# Fitting a nanobody to an archaeal DUF5615 protein

The nanobody covers a patch of helix, loop and strand on its target, a DUF5615 domain-containing protein from Archaea. Aromatic side chains and lysines line the helical part, the loops offer methionine and asparagines, and the strand presents isoleucine and glutamate.

Target sequence: MKFIADENVPLKAIEKLREDMDIKSVIEIKKGMRDLEIVKISSEEKAVIITFDKDFGRLATVSKVKPFGVILLRIQPKSIEYIYKYIKWLIKMNINFNGKLIIARENNIREIKIK

Starting nanobody: EVQLVESGGGLVQAGGSLRLSCAASGRNSIILAMGWFRQAPGKERTFVARIFSDGGNTYYADSVKGRFTISRDNAKNTVYLQMNSLKPEDTAIYYCAAFAVSGGGVLDEYWGQGTQVTVSS

Predicted starting complex, target first:
């Protein structure tokens, strides 16, 4: 499973996550990448988007090109360690990210179909 | 420091039912989610079911959907796994797991010692 993290996910957290998952940050590809470009990469490479951007859910539903999947993090970003431990925990659970917007909180998640 | 104690395992014939319980305890910890994993002989530990503390959202492995039900009692910090229509392939050690924030804001995953479930044909 491939993952692509928006620029609002700390690069240092992404670096730690690479030990356990196939993940890149958009800033490693191109600085200042627009949200629609991220959606296109997600669709083409079958990569699940990880982002803190609350508006990304709307974009994912209205775009002609649908993302492969989206994880919208609605956790408090207490530290780099907190962020990567949460993401690592989340991906270990048997959640099917394909074609879904996952709204992820510390003690709750919601799944929304985006196709 | 979350401590998890499983109970309810045993031997049952195929088609039968068992109910597992997992009681969580620990000071200065907030439990965010609890769940069950299982490990069959010679295989890796695999996800069975999970329930979140807020909203009670539940998730199941495909192999157990429709047969197993996870539930919880927040007042007792206890999670239950009702296992119906048991099959020999459900034979495994079942482990309770909790995802919790302990003192100092440390986020971690805690595991019980496991309880054996054996389903005979």
């Amino acid at each position: 499973m491939k993952f692509i993290a928006d620029e609002n996910v700390p690069l240092k957290a992404i670096e730690k996550l690479r030990e356990d998952m196939d993940i890149k940050s958009v800033i490693e590809i191109k600085k200042g990448m627009r949200d629609l470009e991220i959606v296109k990469i997600s669709s083409e490479e079958k990569a699940v988007i990880i982002t803190f951007d609350k508006d990304f859910g709307r974009l994912a539903t209205v775009s002609k090109v649908k993302p492969f999947g989206v994880i919208l993090l609605r956790i408090q970003p207490k530290s780099i360690e907190y962020i990567y431990k949460y993401i690592k925990w989340l991906i270990k659970m048997n959640i099917n990210f394909n074609g879904k917007l996952i709204i992820a909180r510390e003690n709750n998640i919601r799944e929304i179909k985006i196709k | 420091e979350v401590q998890l104690v499983e109970s309810g395992g045993g031997l049952v014939q195929a088609g039968g039912s068992l109910r597992l319980s997992c009681a969580a305890s620990g000071r200065n910890s907030i439990i965010l989610a609890m769940g069950w994993f299982r490990q069959a002989p010679g295989k890796e530990r695999t996800f069975v079911a999970r329930i979140f503390s807020d909203g009670g959202n539940t998730y199941y492995a495909d192999s157990v959907k429709g047969r197993f039900t996870i539930s919880r009692d927040n007042a007792k910090n206890t999670v239950y796994l009702q296992m119906n229509s048991l099959k020999p392939e459900d034979t495994a050690i079942y482990y309770c797991a909790a995802f919790a924030v302990s003192g100092g804001g440390v986020l971690d995953e805690y595991w019980g010692q496991g309880t054996q479930v054996t389903v005979s044909s």

All structures and binding outcomes here are computed predictions, with nothing measured. Numbering runs sequentially along each chain rather than following an antibody scheme. Every mutation is made in the binder, and each trial is compared with the parent sequence, the best design up to that point.

## Trial 1

Q: What does Asn57→Trp do in CDR2?

A: It scores below the parent sequence and is dropped. Asn57 hydrogen-bonds to the backbone of target Ile109, whereas the tryptophan variant cannot be placed reliably. The bulky indole may fit poorly beside the strand.

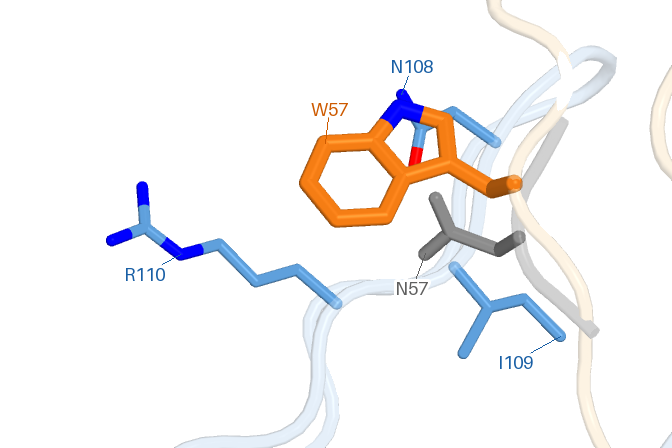
Asn57→Trp near target Asn108, Ile109 and Arg110, with the old side chain gray, the new one orange and target residues blue. Each close-up shows one of several predicted models, with close polar atoms joined by dashes; the description keeps to bonds found in a majority of the models.

## Trial 2

Q: How does Ala33→Gly in CDR1 fare?

A: It is a predicted gain and is kept. Alanine rests against target Trp89, which glycine only grazes. Elsewhere, binder Tyr59 picks up target Met93, while binder Glu109 loses its salt bridge to target Lys92. Removing the methyl group may let the binder settle differently around the large tryptophan ring.

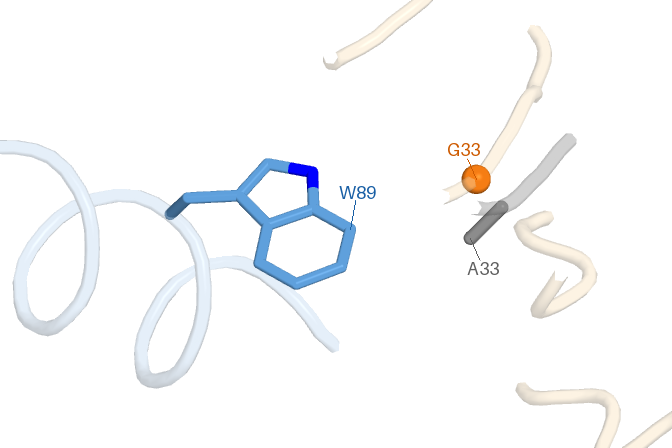
Ala33→Gly beside target Trp89.

## Trial 3

Q: What follows from pairing Ser53→Phe with Tyr59→His in CDR2?

A: A large predicted loss follows, and neither is kept. Ser53 only brushes target Asn107, but Tyr59 lies against target Met93 and Ile95 and hydrogen-bonds to Glu111. The variant has no dependable modelled position. Histidine's shorter reach could be responsible, as could the added bulk at 53.

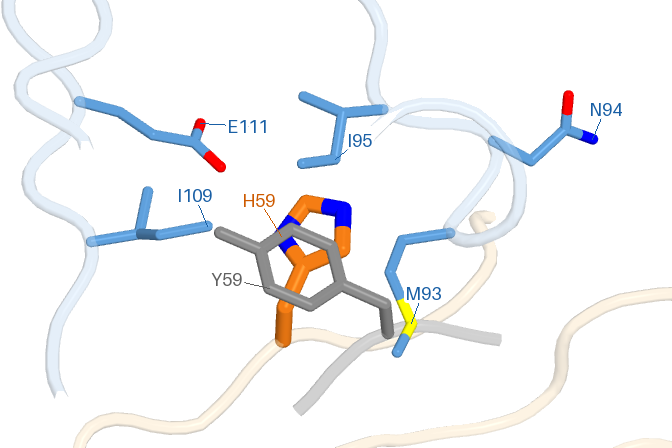
Tyr59→His with target Met93, Ile95 and Glu111.

## Trial 4

Q: How do Ser29→Phe and Leu32→Phe in CDR1 compare with the parent sequence?

A: Together they score above it, and both carry forward. Leu32 touches target Glu106, while Phe32 also reaches Asn107, and binder Asn57 gains contact with target Ile109. Position 29 makes no lasting contact before or after. Broader coverage of the target loop is a plausible explanation, though the two mutations are not separated.

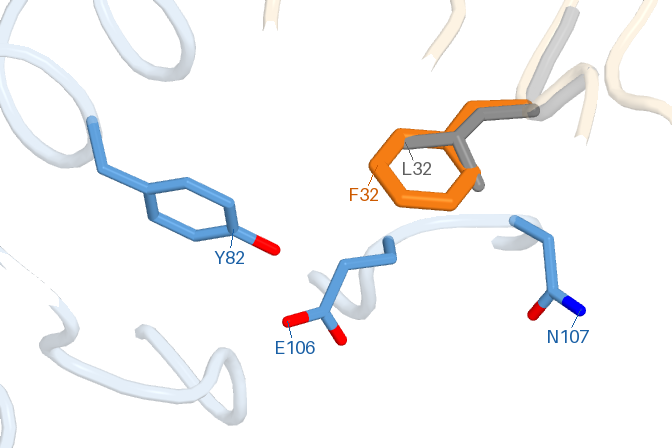
Leu32→Phe with target Tyr82, Glu106 and Asn107.

## Trial 5

Q: What happens with Phe32→Arg in CDR1 and Arg50→Gln in CDR2?

A: The variant scores about level, so the parent sequence stays. Arg32 forms a salt bridge with target Glu106 and a hydrogen bond with Asn107, but approaches the target's positively charged Lys78. Gln50 keeps arginine's contacts with target Trp89 and Met93, and binder Ser53 gains a hydrogen bond to target Asn107. Repulsion and the cost of shedding water may offset the new polar bonds.

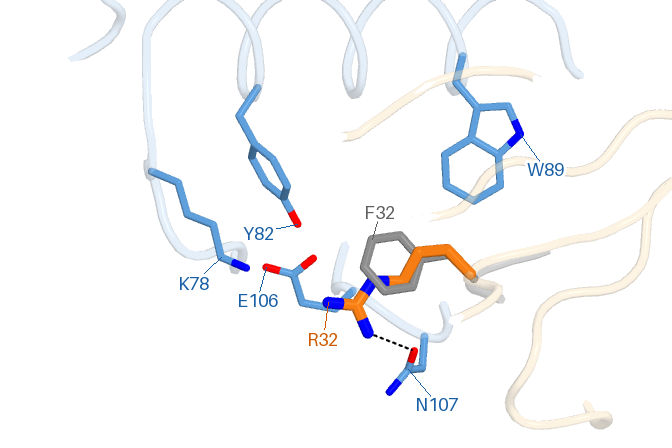
Phe32→Arg with target Lys78, Glu106 and Asn107.

## Trial 6

Q: What is the effect of Phe99→Ala in CDR3?

A: The result is a predicted loss, and phenylalanine stays. Its ring spans target Tyr86 and Trp89, while alanine reaches only Trp89. Binder Phe32 gains contacts with target Tyr82, Tyr86 and Trp89, but these apparently cannot replace a substantial hydrophobic side chain at 99.

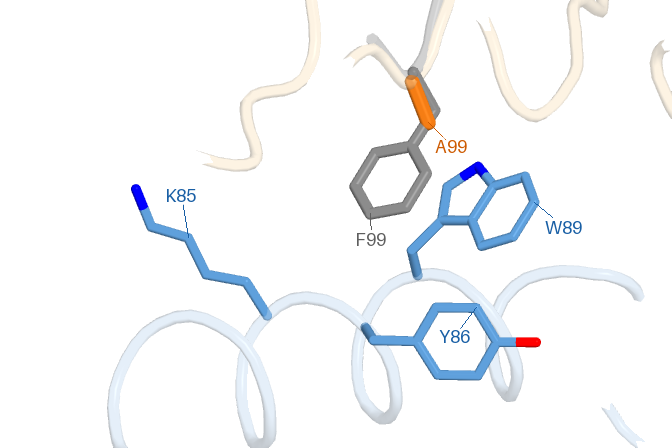
Phe99→Ala with target Lys85, Tyr86 and Trp89.

## Trial 7

Q: Where do Phe32→Leu in CDR1 and Val106→Pro in CDR3 leave the design?

A: It scores below the parent sequence, and both are discarded. Leu32 retains target Glu106 but loses Asn107. Val106 has no persistent partner, and proline merely skims target Glu81. The outcome fits a preference for phenylalanine over leucine at 32, although proline could also constrain CDR3 unfavorably.

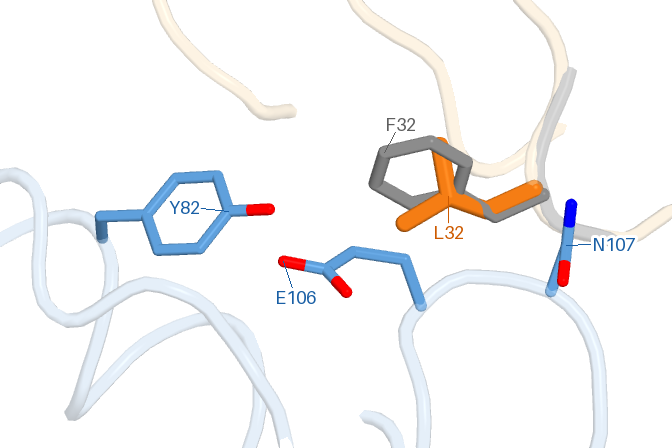
Phe32→Leu with target Tyr82, Glu106 and Asn107.

## Trial 8

Q: How does the design respond to Leu107→Phe in CDR3?

A: It scores far below the parent sequence, so leucine remains. Leu107 nestles against target Tyr82 and Tyr86 and makes a backbone hydrogen bond to target Lys85. Phenylalanine instead meets target Lys78 and Tyr82, giving up Tyr86 and that bond. Both side chains are hydrophobic, so shape probably decides the fit.

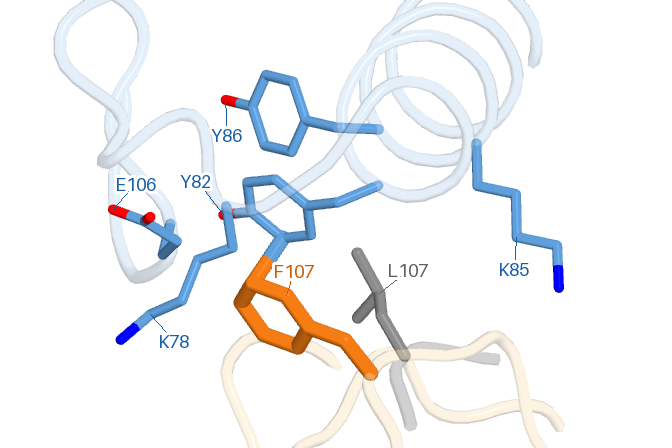
Leu107→Phe with target Lys78, Tyr82, Lys85 and Tyr86.

## Trial 9

Q: What comes of Tyr59→Arg in CDR2?

A: The predicted loss is large, and the mutation is dropped. Arginine turns the hydrogen bond with target Glu111 into a salt bridge, but surrenders tyrosine's contacts with target Met93, Ile95 and Ile109. Binder Tyr60 and Asp62 also lose hydrogen bonds to target Asn94. A charge pair seems a poor substitute for a ring covering this hydrophobic patch.

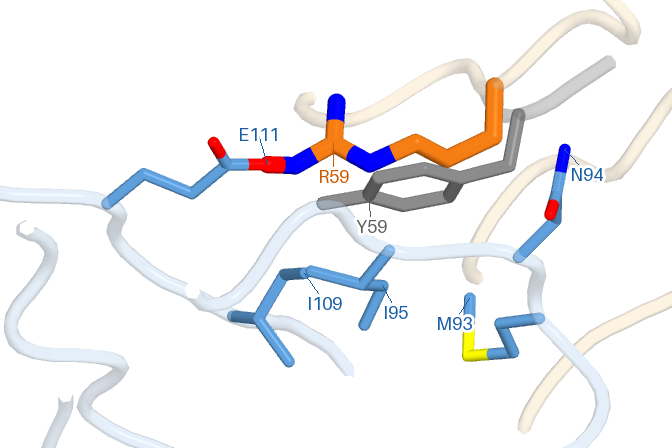
Tyr59→Arg with target Met93, Asn94, Ile95, Ile109 and Glu111.

## Trial 10

Q: What if CDR2 takes both Asp54→Tyr and Tyr59→Leu?

A: The pair scores far below the parent sequence and is set aside. Asp54 shares a backbone-to-backbone hydrogen bond with target Asn107 and also bonds to Asn108. No trustworthy arrangement emerges for the variant, so its contacts are unknown. Leucine lacks the ring and hydroxyl of Tyr59, which may matter, but tyrosine at 54 could contribute too.

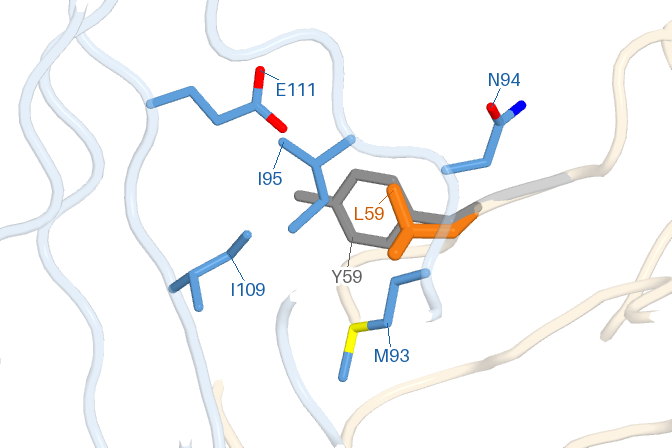
Tyr59→Leu, with the variant laid onto the earlier design's pose, near target Met93, Ile95, Ile109 and Glu111.

## Trial 11

Q: How do Ser53→Gly in CDR2 and Asp108→Trp in CDR3 fare together?

A: They bring a large predicted loss, and neither survives. Ser53 hardly meets target Asn107, whereas binder Asp108 forms a salt bridge with target Lys85. The variant's placement is uncertain. Removing the negative charge is a reasonable suspect, though tryptophan's bulk or a more flexible CDR2 cannot be excluded.

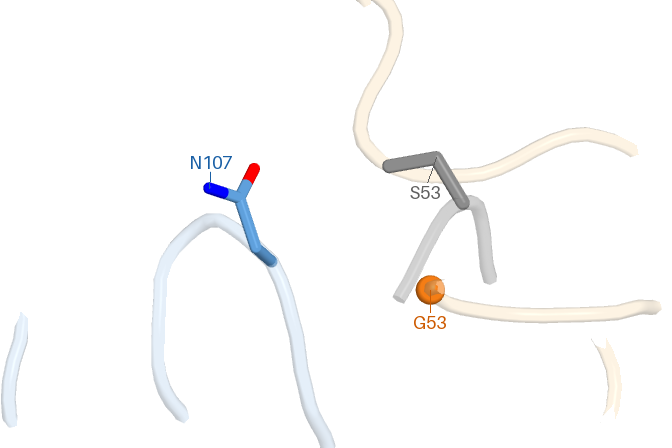
Ser53→Gly beside target Asn107.

## Trial 12

Q: What results from Asp54→Gly in CDR2 with Phe99→Leu in CDR3?

A: This is a predicted gain, and both join the parent sequence. Gly54 keeps the backbone bond to target Asn107 while losing the bond to Asn108. Leu99 still spans target Tyr86 and Trp89.

Nearby contacts rearrange. Binder Phe37 meets target Met93, Arg50 bonds to that methionine's backbone, and binder Ala97 reaches target Trp89. Binder Arg50 and Phe52 no longer lean on Trp89, and Phe52 also leaves Met93. The smaller residues may allow a better overall fit, but neither can be credited alone.

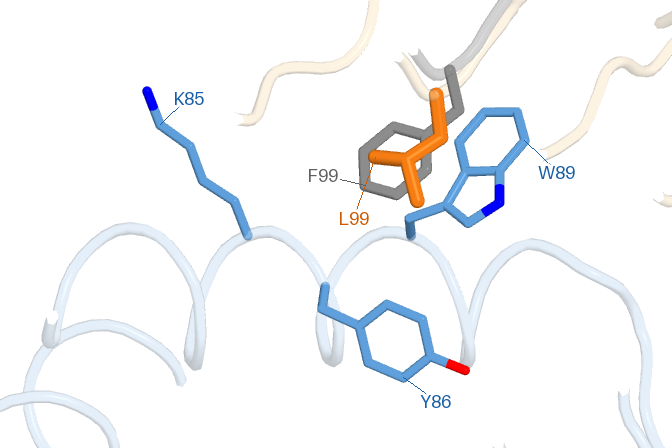
Phe99→Leu with target Lys85, Tyr86 and Trp89.

## Trial 13

Q: What does Gly54→Arg do in CDR2?

A: It scores below the parent sequence, and glycine stays. Arginine preserves the backbone bond with target Asn107 and adds contact there. Although other contacts appear too, binder Leu99 loses target Tyr86, and target Met93 loses its contact with binder Phe37 and its bond to binder Arg50. The long side chain may shift the binder at the expense of distant interactions.

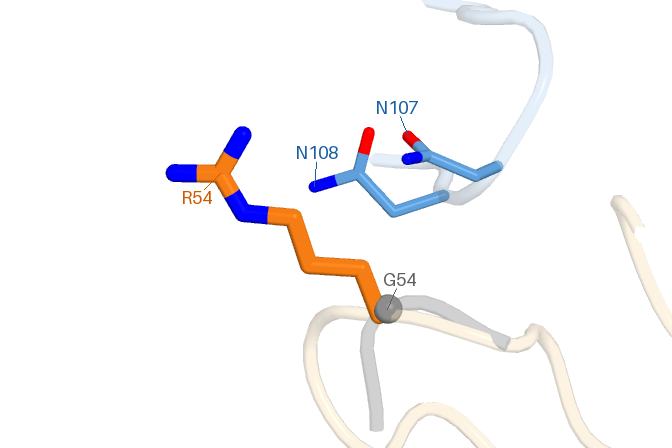
Gly54→Arg with target Asn107 and Asn108.

## Trial 14

Q: What is the outcome of Tyr59→Asn in CDR2 plus Leu99→Val in CDR3?

A: A large predicted loss leaves the parent sequence unchanged. Tyr59, here resting against target Asn94, gives way to an asparagine that hydrogen-bonds to the target backbone at Met93 and Asn94. Val99 holds target Trp89 but misses Tyr86, as alanine does, and binder Ala97 loses Trp89. Reduced nonpolar coverage at either mutated position could outweigh the new bonds.

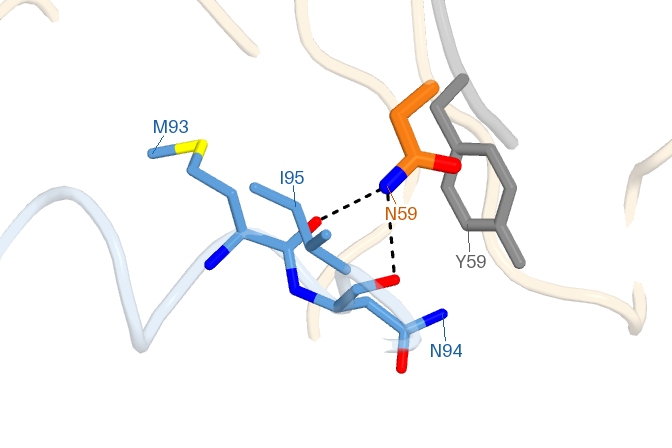
Tyr59→Asn with target Met93, Asn94 and Ile95.

## Trial 15

Q: How does Leu107→Val in CDR3 compare with the parent sequence?

A: It scores far below and is discarded. Leucine contacts target Tyr82, Lys85 and Tyr86, while the valine variant finds no convincing placement. Valine is shorter and branches nearer the backbone. Taken with the phenylalanine trial, this suggests that the site suits leucine's particular length and shape.

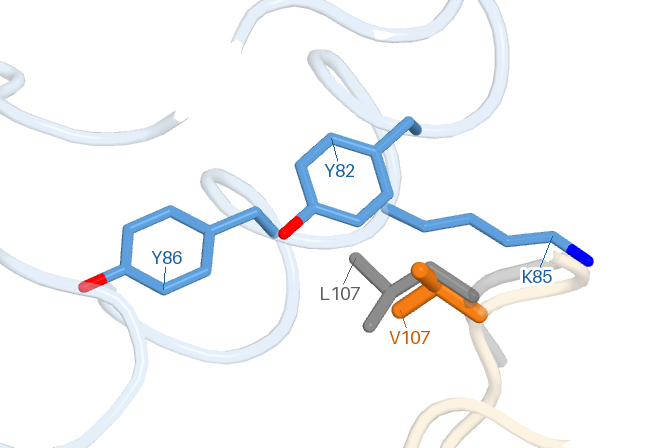
Leu107→Val with target Tyr82, Lys85 and Tyr86.

## Trial 16

Q: What happens with Arg50→Gly in CDR2?

A: The predicted gain is large, and the mutation is kept. Arginine lies against target Met93 and bonds to its backbone, whereas glycine scarcely reaches it. Binder Phe52 now meets Met93, binder Phe37 moves from Met93 to target Lys92, and binder Phe47 also gains Lys92. Removing the long side chain probably lets these rings settle onto the target, so a residue can make contacts and still be in the way.

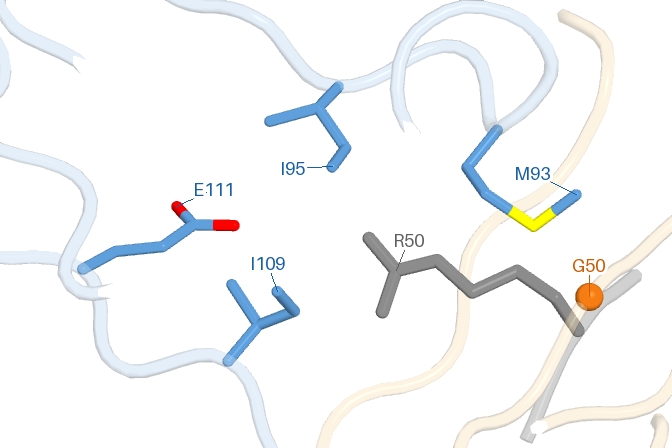
Arg50→Gly with target Met93, Ile95, Ile109 and Glu111.

## Trial 17

Q: What do Phe32→Asn in CDR1 and Asn57→Ile in CDR2 do together?

A: The prediction is essentially unchanged, and the parent sequence stands. Asn32 keeps target Glu106 but loses Asn107. Ile57 trades a hydrogen bond to the backbone of target Ile109 for packing against Ile109 and Glu111, while binder Leu99 loses target Tyr86. The effects may cancel, or each may be small.

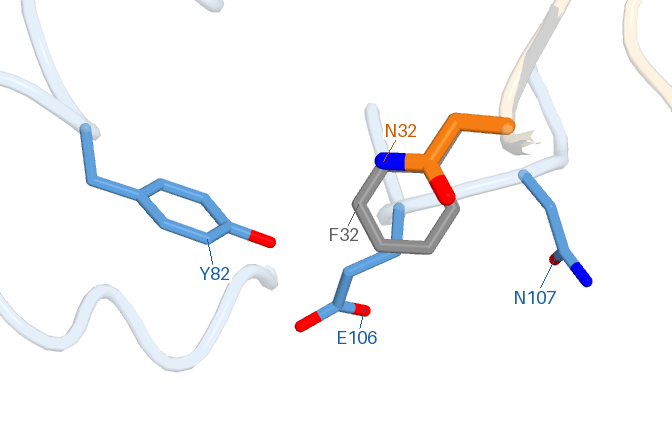
Phe32→Asn with target Tyr82, Glu106 and Asn107.

## The final design

The best design comes from trial 16 and carries Ser29→Phe, Leu32→Phe, Ala33→Gly, Arg50→Gly, Asp54→Gly and Phe99→Leu. It scores far above the starting nanobody, and its interface is predicted with confidence.

Final sequence: EVQLVESGGGLVQAGGSLRLSCAASGRNFIIFGMGWFRQAPGKERTFVAGIFSGGGNTYYADSVKGRFTISRDNAKNTVYLQMNSLKPEDTAIYYCAALAVSGGGVLDEYWGQGTQVTVSS

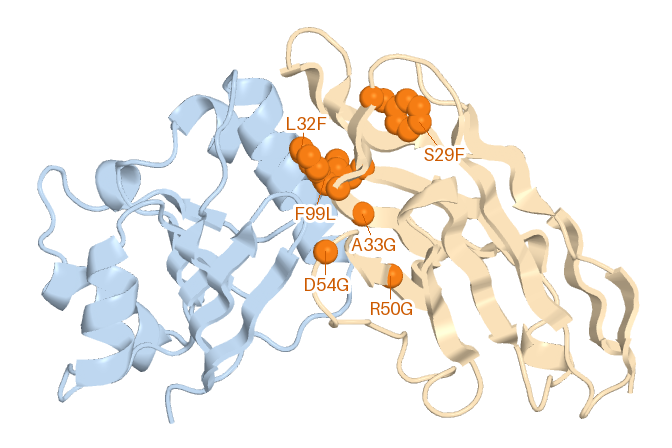
The whole final complex, with the target pale blue, the binder pale orange and side chains that differ from the start as orange spheres.

## What this target wants from a binder

Along the target helix, the predictions favor hydrophobic side chains of matching shape: binder Leu107 against target Tyr82, Lys85 and Tyr86, and a residue at 99, such as leucine, long enough to span target Tyr86 and Trp89. Beside them, the binder's acidic Asp108 and Glu109 pair with target Lys85 and Lys92, although neither is tested alone.

Across the loops and strand, they favor aromatic coverage. Binder Tyr59 covers target Met93 and Ile95 while hydrogen-bonding to Glu111, and binder Phe37, Phe47 and Phe52 gather around target Lys92 and Met93. Glycine is favored at binder positions 33 and 50, probably because it leaves room, and suffices at 54 for the backbone bond to target Asn107. Binder position 32 appears more tolerant, though it only changes in paired mutations.

The predictions argue against replacing binder Tyr59, resizing Leu107, shortening position 99 to alanine, or placing tryptophan at 57 or arginine at 54. They also caution against giving up hydrophobic coverage on this surface for an extra salt bridge or hydrogen bond.